# Design review: a minibinder for a DUF4259 protein

The target is a DUF4259 domain-containing protein from Alteromonadales, and the sequence used here may be one domain of it.

Target sequence: MGAWGIGNFDNDSAGDWTYELGESSDLTVIENAINAVFEDDYIDSDIGCEALAAIDTLARVKGNFGKKDSYTENVDEWVSKYNFEPPKELIENAVKAAKAILGDQSELSDIWRATEYFDAWRIEVESVIERVGA

Its site combined an N-terminal loop (M1 to I6), a largely helical stretch from E107 to Y117 that included I111 and W112, and an acidic region around D40, D44 and D46.

Starting binder, 91 residues: NSNLSPGERRAMLKRLAVKLRRAIPKAKRAIVTDKRRLAILRRLRRDHGHEFSPGEARQAEFIEEVLVAIIKHGKRYLARKQAQLAVVLAQ

Folding the sequences together gives this model.
Amino acid sequence: MGAWGIGNFDNDSAGDWTYELGESSDLTVIENAINAVFEDDYIDSDIGCEALAAIDTLARVKGNFGKKDSYTENVDEWVSKYNFEPPKELIENAVKAAKAILGDQSELSDIWRATEYFDAWRIEVESVIERVGA
Amino acid sequence: NSNLSPGERRAMLKRLAVKLRRAIPKAKRAIVTDKRRLAILRRLRRDHGHEFSPGEARQAEFIEEVLVAIIKHGKRYLARKQAQLAVVLAQ
């Protein structure tokens, strides 16, 4: 996963995922990324990165935006095109997925814990949990 | 720890072996790729770091620290998967 920041769109895996999102006109790409978190007991970092991007996108669909910059442009444009009402089950799974990514069976947690940026990254994930669940 | 029949246990072990045999080469390739990225970044910082803005220098330090952590984790992950496969194949 190439990463240049702690944000949910500050890595190569998230960037690639936003192009996949851009080709979509429904919630399927978001649903698939979130559901992938639950396919195995240990969450690979690419799965975690894509899920966090999808969870953040879902928060934006609800109108609960985080930061906007050049890395969020494709997502923010996509969100502006549609007026989705996300199912409650999808929101619940998004929260569960983000909490699992923070847990002890997550490659992202293992990697960030080995850096001085762990607390900042954890706070960023907790922020998206709040935004998607609000 | 569910109660599995002998047939269910054998099927589960086969699926786990397939997953491990796929994961191990992927993890090895990821480590090689990440080490190459780290070497490129270290060369860039050594040869051109004096030309960086303070922001660029800070970002390069961030990326290097994260790459080091990713490689360290990748080696531990690979070792765990190789050990798991050895146990599964011994069944």

The binder lay against the site mainly through helix 2, while helix 1 supplied a salt bridge. All structures and binding effects described here were computed, and none has been tested in the laboratory. Each step changed the binder and was compared with the incumbent, the best design up to that point.

## Step 1: A69W

Binder A69, on helix 2, only brushed target I111, A114 and T115. Replacing it with tryptophan made predicted binding much weaker, and the change was dropped. The variant could not be placed reliably on the target, perhaps because the gap was too shallow for an indole ring.

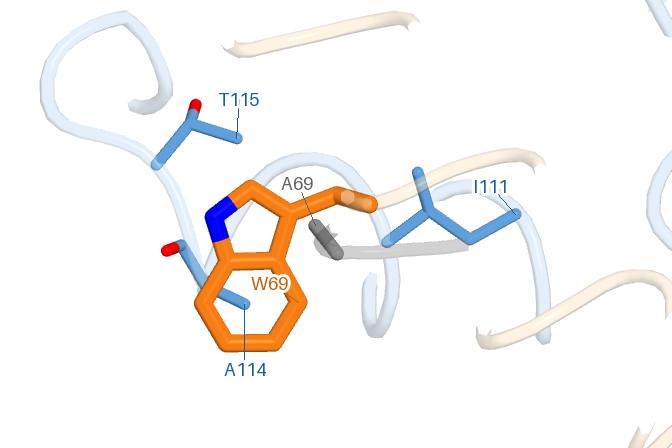
A69W near target I111, A114 and T115, with the old side chain gray, the new one orange and target residues blue. Only one of the repeated predictions is pictured each time, with dashes for its possible hydrogen bonds; some don't hold up in repeat predictions, and the text doesn't count them.

## Step 2: H73Q and R80Y

On helix 2, binder H73 hydrogen-bonded to target Y42 and E107 and rested against E107, D110 and I111, whereas R80 had no lasting partner. The pair was computed to be strongly unfavorable, leaving no dependable binding mode. Glutamine may not have reproduced the histidine's contacts, although R80Y could also have contributed.

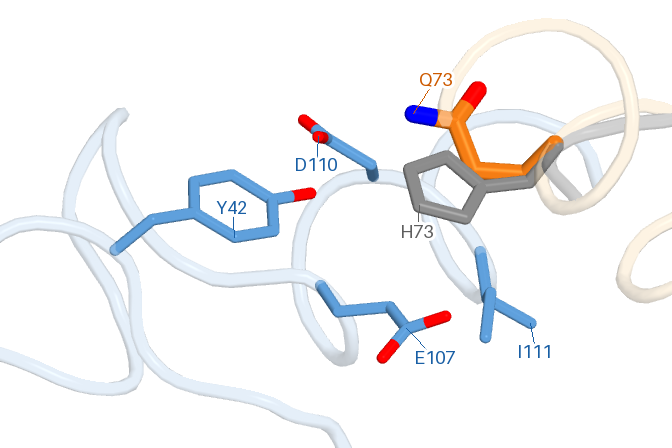
H73Q, overlaid on the earlier pose, with target Y42, E107, D110 and I111.

## Step 3: Q59N

Binder Q59, on helix 2, grazed target W4. Shortening it to asparagine gave weaker predicted binding. N59 grazed W4 too, so the contacts offered no explanation. Asparagine's lower helix propensity was one possible cause.

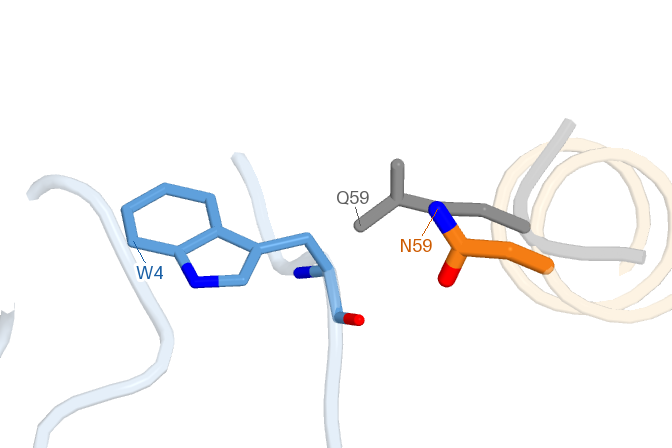
Q59N beside target W4.

## Step 4: Q59V and V66E

Binder Q59, with its light touch on target W4, became valine, while V66, which sat against target W112, became glutamate. Predicted binding fell sharply and the placement became uncertain. A carboxylate pressed against tryptophan would probably be costly to strip of water, but V66E was not tested alone.

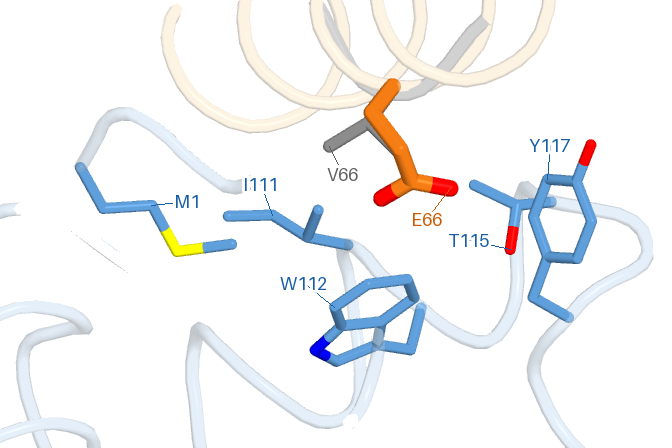
V66E, superimposed on the earlier pose, among target M1, I111, W112, T115 and Y117.

## Step 5: V66I and H73M

This step enlarged binder V66, next to target W112, and replaced H73, the hydrogen-bond partner of target Y42 and E107. The combination was computed to be highly unfavorable, with no trustworthy pose. Either crowding at W112 or the loss of the histidine's polar contacts could have been responsible.

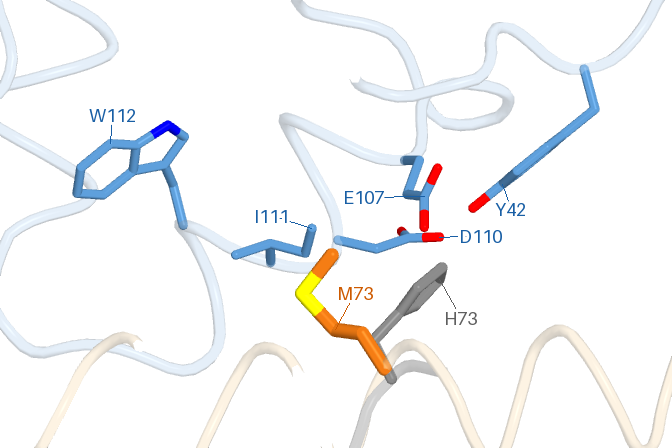
H73M, laid over the earlier pose, with target Y42, E107, D110, I111 and W112.

## Step 6: K19L and R80S

Binder K19, on helix 1, formed a salt bridge with target D40, and R80 made no persistent contact. With leucine and serine in their places, predicted binding was far weaker and the binder's position was unresolved. Leucine could not keep the bridge, and both changes removed positive charge that plausibly suited this acidic target.

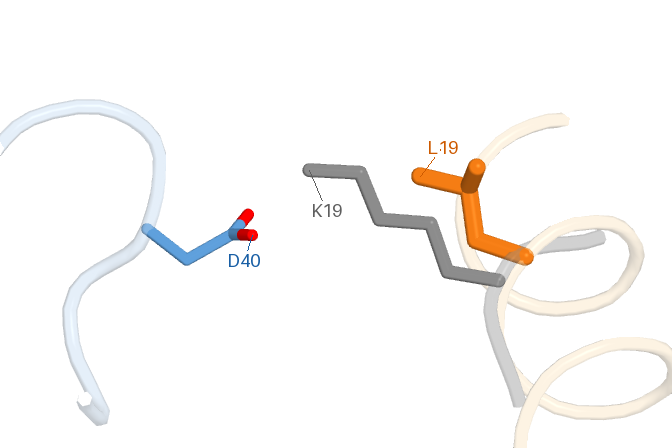
K19L, overlaid on the earlier pose, opposite target D40.

## Step 7: I63D and H73A

Binder I63, on helix 2, leaned on target W4, while H73 bonded to target Y42 and E107. Changing both weakened predicted binding greatly, and no reliable complex emerged. Aspartate would have put charge against an aromatic ring and alanine would have left the histidine's space empty, but their effects could not be separated.

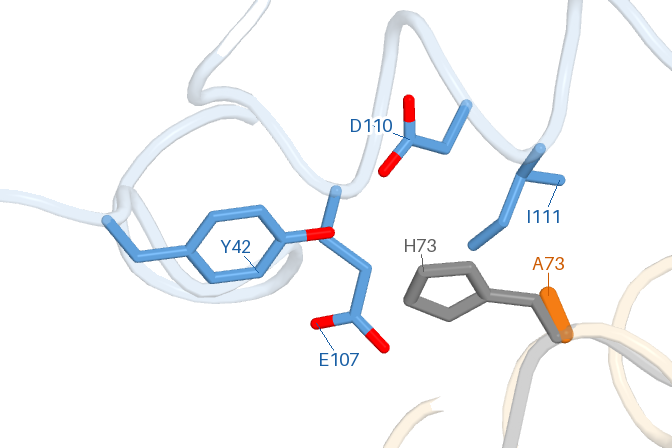
H73A, superimposed on the earlier pose, with target Y42, E107, D110 and I111.

## Step 8: F62Y and E65Y

On helix 2, binder F62 nestled among target W4, G5, I6, W112 and Y117. Binder E65 lay against target T115 and Y117 and hydrogen-bonded to the backbone of E116, close to that residue's own negative charge. The double tyrosine was computed to be very unfavorable and could not be placed with confidence. The pocket may have lacked room for a hydroxyl, or Y65 may have fitted poorly along its edge.

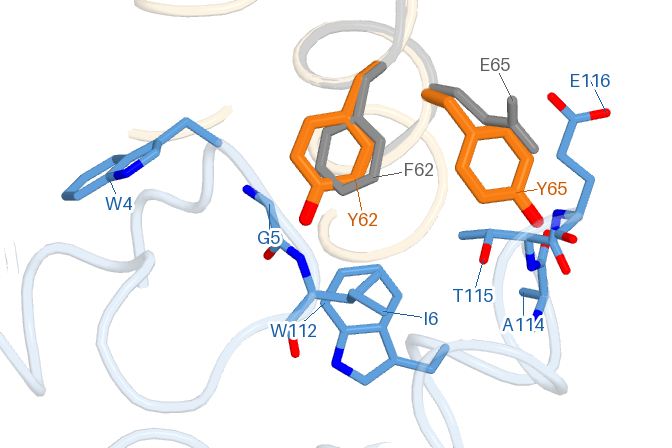
F62Y and E65Y, laid over the earlier pose, near target W4, I6, W112, T115 and E116.

## Step 9: H73V

Binder H73, with its hydrogen bonds to target Y42 and E107, was changed alone to valine. Predicted binding was weaker, and the pose was doubtful. In the starting design, the histidine apparently helped fix the binder's position, perhaps through bonds that valine could not make.

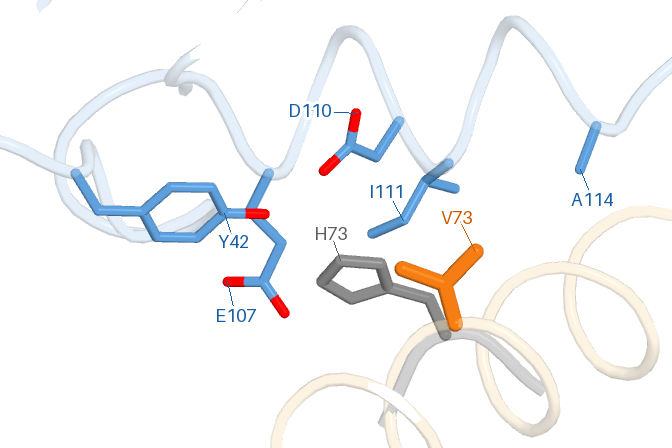
H73V, overlaid on the earlier pose, with target Y42, E107, D110, I111 and A114.

## Step 10: K19V and F62L

Binder K19, the partner of target D40, became valine, and F62, seated between the target's N-terminal loop and W112, became leucine. The result was much weaker predicted binding and no well-defined arrangement. The variant gave up both a charge and an aromatic ring, and either loss might have mattered.

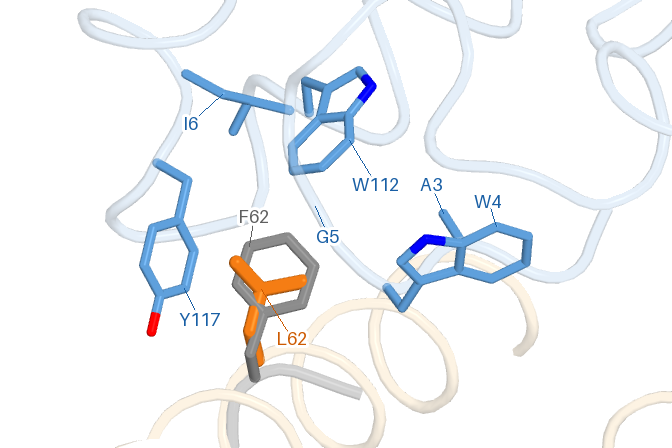
F62L among target A3, W4, G5, I6, W112 and Y117.

## Step 11: F62D and E65A

Aspartate replaced binder F62 in the pocket lined by target W4 and W112, and alanine replaced E65, which bonded to the target's E116 backbone. Together they were computed to be strongly unfavorable, without a credible pose. A small charged group seemed ill suited to that nonpolar pocket, and alanine could not supply the side-chain hydrogen bond.

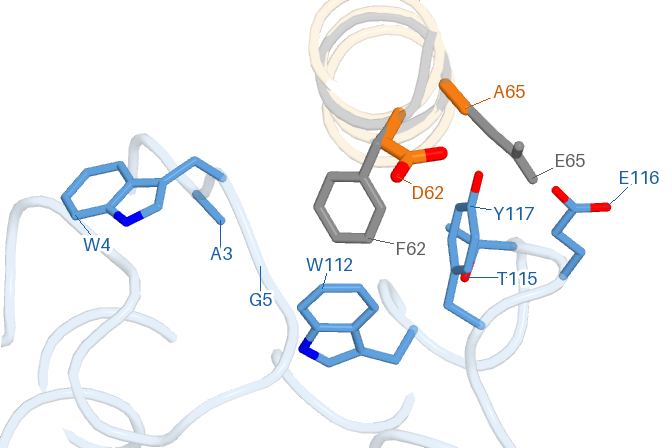
F62D and E65A, superimposed on the earlier pose, near target W4, W112, T115, E116 and Y117.

## Step 12: F62V and E65R

Binder F62, against target W4 and W112, became valine, and E65, beside target E116, became arginine. Predicted binding dropped steeply, again with uncertain placement. Any benefit from reversing the charge near E116 may have been outweighed by an underfilled pocket. The starting design remained the incumbent.

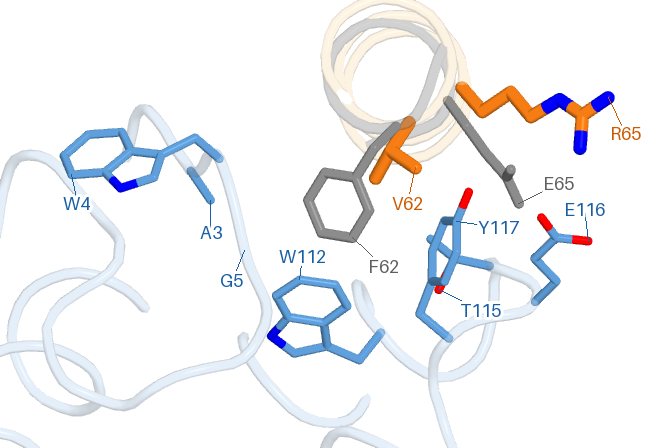
F62V and E65R, laid over the earlier pose, near target W4, W112, T115, E116 and Y117.

## Step 13: A30K and I63M

Binder A30, on helix 1, had no regular target contact, and I63 rested on target W4. With lysine and methionine there, predicted binding was stronger, and this variant became the incumbent. K30 just reached target M1, while M63 kept the W4 contact. Flexible methionine may have fitted the ring better, or the added charge may have attracted the acidic target; neither change was tested separately.

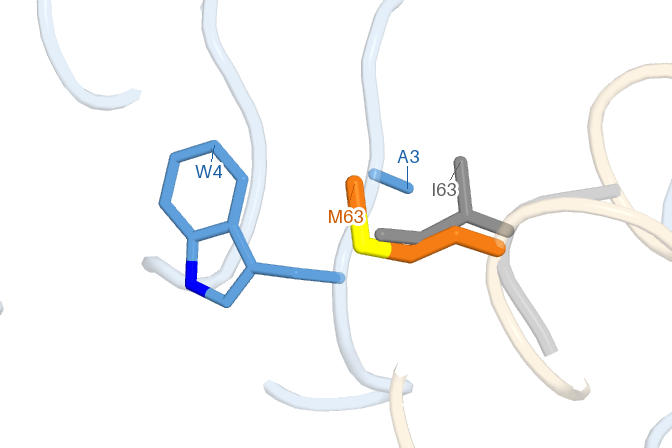
I63M beside target A3 and W4.

## Step 14: H73V

In the new incumbent, binder H73 still hydrogen-bonded to target E107 and contacted D110 and I111, but no longer bonded to Y42. This time valine made predicted binding much stronger, and it was carried forward.

V73 sat against target D110 and I111, and binder A69 settled onto target A114. Binder E65 exchanged its bond to the target's E116 backbone and its nonpolar contact with Y117 for a hydrogen bond to Y117. The contrast with step 9 suggested that, once K30 and M63 were present, the histidine was dispensable and a compact side chain let helix 2 seat more closely.

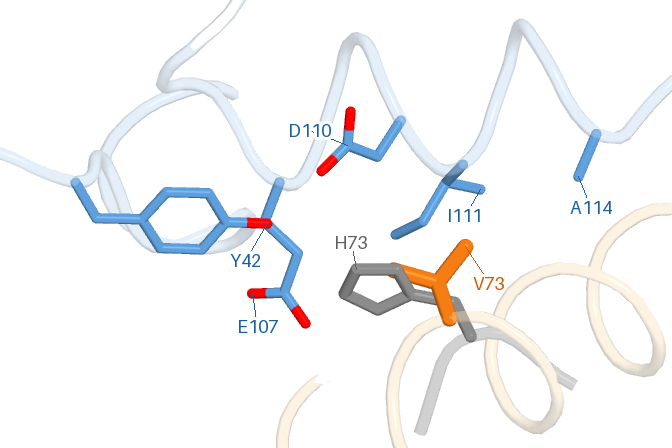
H73V with target Y42, E107, D110, I111 and A114.

## Step 15: F62N and V66Y

Binder F62 now contacted target A3 through I6, W112 and Y117, and V66 still lay against W112. Substituting asparagine and tyrosine was computed to be unfavorable, so the incumbent stayed. The binder adopted a different pose, in which N62 only skimmed target Y117, while Y66 met G5, I6 and Y117 and hydrogen-bonded to the I6 backbone. Tyrosine appeared to take over part of the phenylalanine's site without fully replacing it.

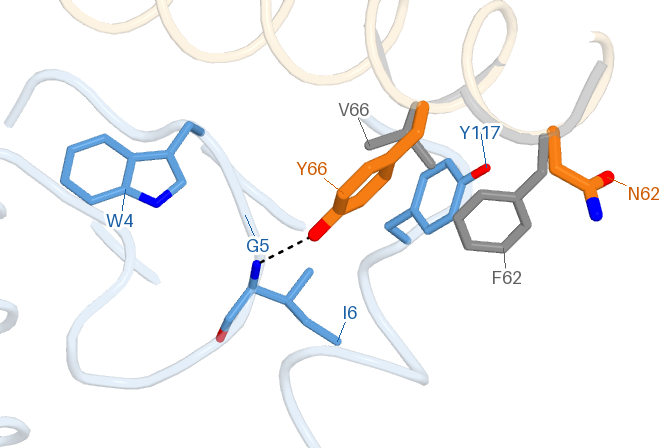
V66Y and F62N, with the old binder laid onto the new pose, near target W4, G5, I6 and Y117.

## Step 16: D34N and I70E

Binder D34, on helix 1, had no stable partner, while I70, on helix 2, lay against target M1 and I111. The pair was computed to be favorable, and both changes entered the incumbent.

N34 still made no lasting contact. E70 kept both of isoleucine's neighbors and added a hydrogen bond to the M1 backbone, so glutamate seemed able to offer both a nonpolar stem and a polar tip. Binder K26 and K30 gained salt bridges to target D44, possibly helped by the removal of D34's charge. Meanwhile, binder E65 lost its hydrogen bond to target Y117, and binder E61 came near the like charge of target E116. The gain could not be assigned to either change alone.

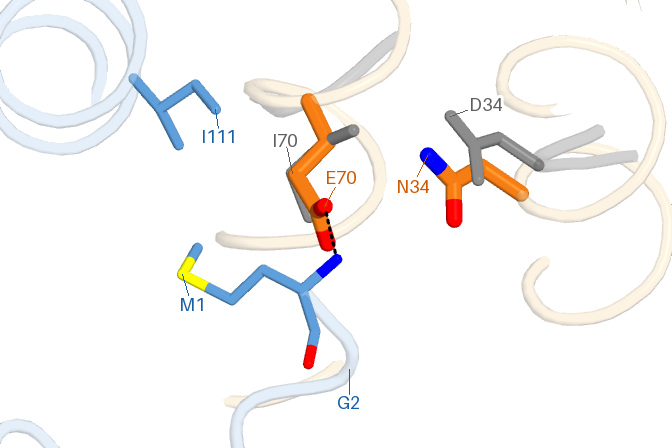
I70E and D34N, with target M1, G2 and I111.

## Step 17: G7S and G55E

Neither binder G7, on helix 1, nor G55, on helix 2, contacted the target consistently. Changing them left predicted binding essentially unchanged, and the incumbent was retained. S7 and E55 also found no partner, which probably explained the indifference. Binder E61 was no longer close to target E116, but no evident benefit followed.

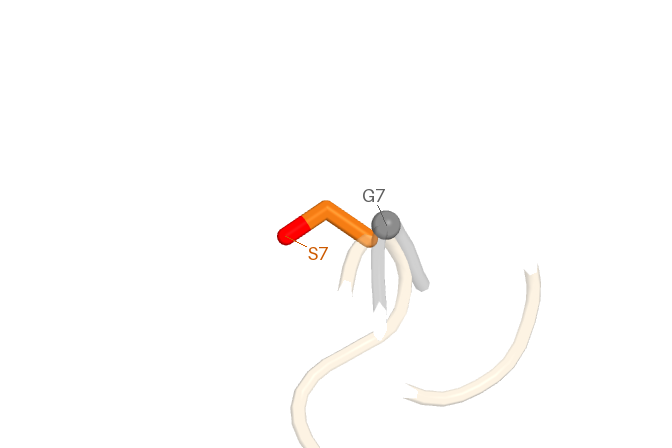
G7S, with no target residue near enough to be drawn.

## Step 18: A23K

Binder A23, on helix 1, had no steady partner on the target. A lysine there was computed to be about neutral and was not kept. K23 bridged to target D40 and D44, binder K26 switched from D44 to D46, and binder Y77 hydrogen-bonded to D44, while K30 lost its D44 bridge. The lysines appeared to be competing for the same carboxylates, so the new contacts largely replaced old ones.

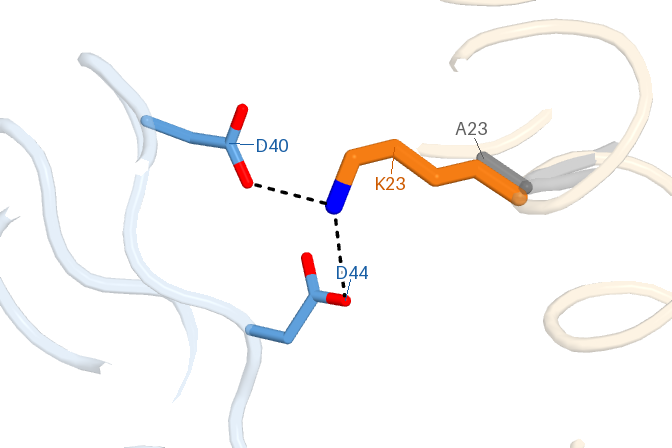
A23K facing target D40 and D44.

## The resulting design

The best design came from step 16 and carried A30K, D34N, I63M, I70E and H73V. Its predicted binding was much stronger than that of the start, and its interface was modeled with confidence.

Final binder: NSNLSPGERRAMLKRLAVKLRRAIPKAKRKIVTNKRRLAILRRLRRDHGHEFSPGEARQAEFMEEVLVAEIKVGKRYLARKQAQLAVVLAQ

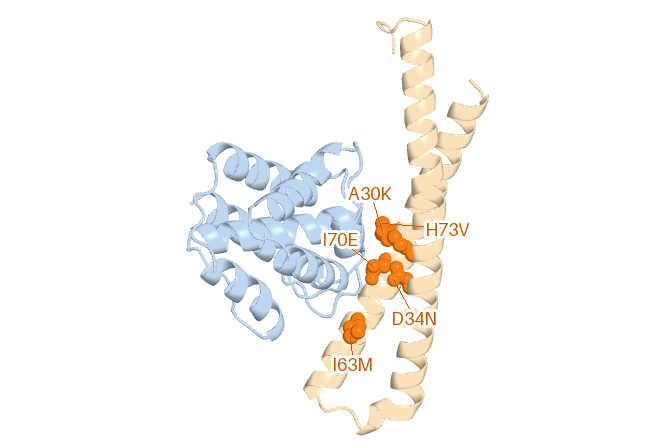
The whole final complex, with the target pale blue, the binder pale orange and side chains differing from the start as orange spheres.

## What this target wants from a binder

The predictions favored a mostly nonpolar face on binder helix 2. F62 filled the pocket bounded by target A3 to I6, W112 and Y117, with M63 on W4 and V66 on W112. Every variant that replaced F62 or V66 had weaker predicted binding, although each carried a second change. Farther along, small A69 fitted against target I111 and A114, and V73 against D110 and I111. Valine was favored there only after A30K and I63M were in place.

Around that face, the final model used long polar side chains. Binder E70 bonded to the target's M1 backbone and E65 to its E116 backbone, while binder Y77 rested on target Y42. Basic binder residues met the target's acids: K19 paired with D40, K26 with D44, K30 with D44, D46 and E107, R37 with D12, and R76 with D110.

The predictions argued against tryptophan at binder position 69 and asparagine at 59 and, less conclusively, against acids at 62, 63 or 66 and the removal of K19. Adding another lysine opposite the already paired D40 and D44 brought no computed gain.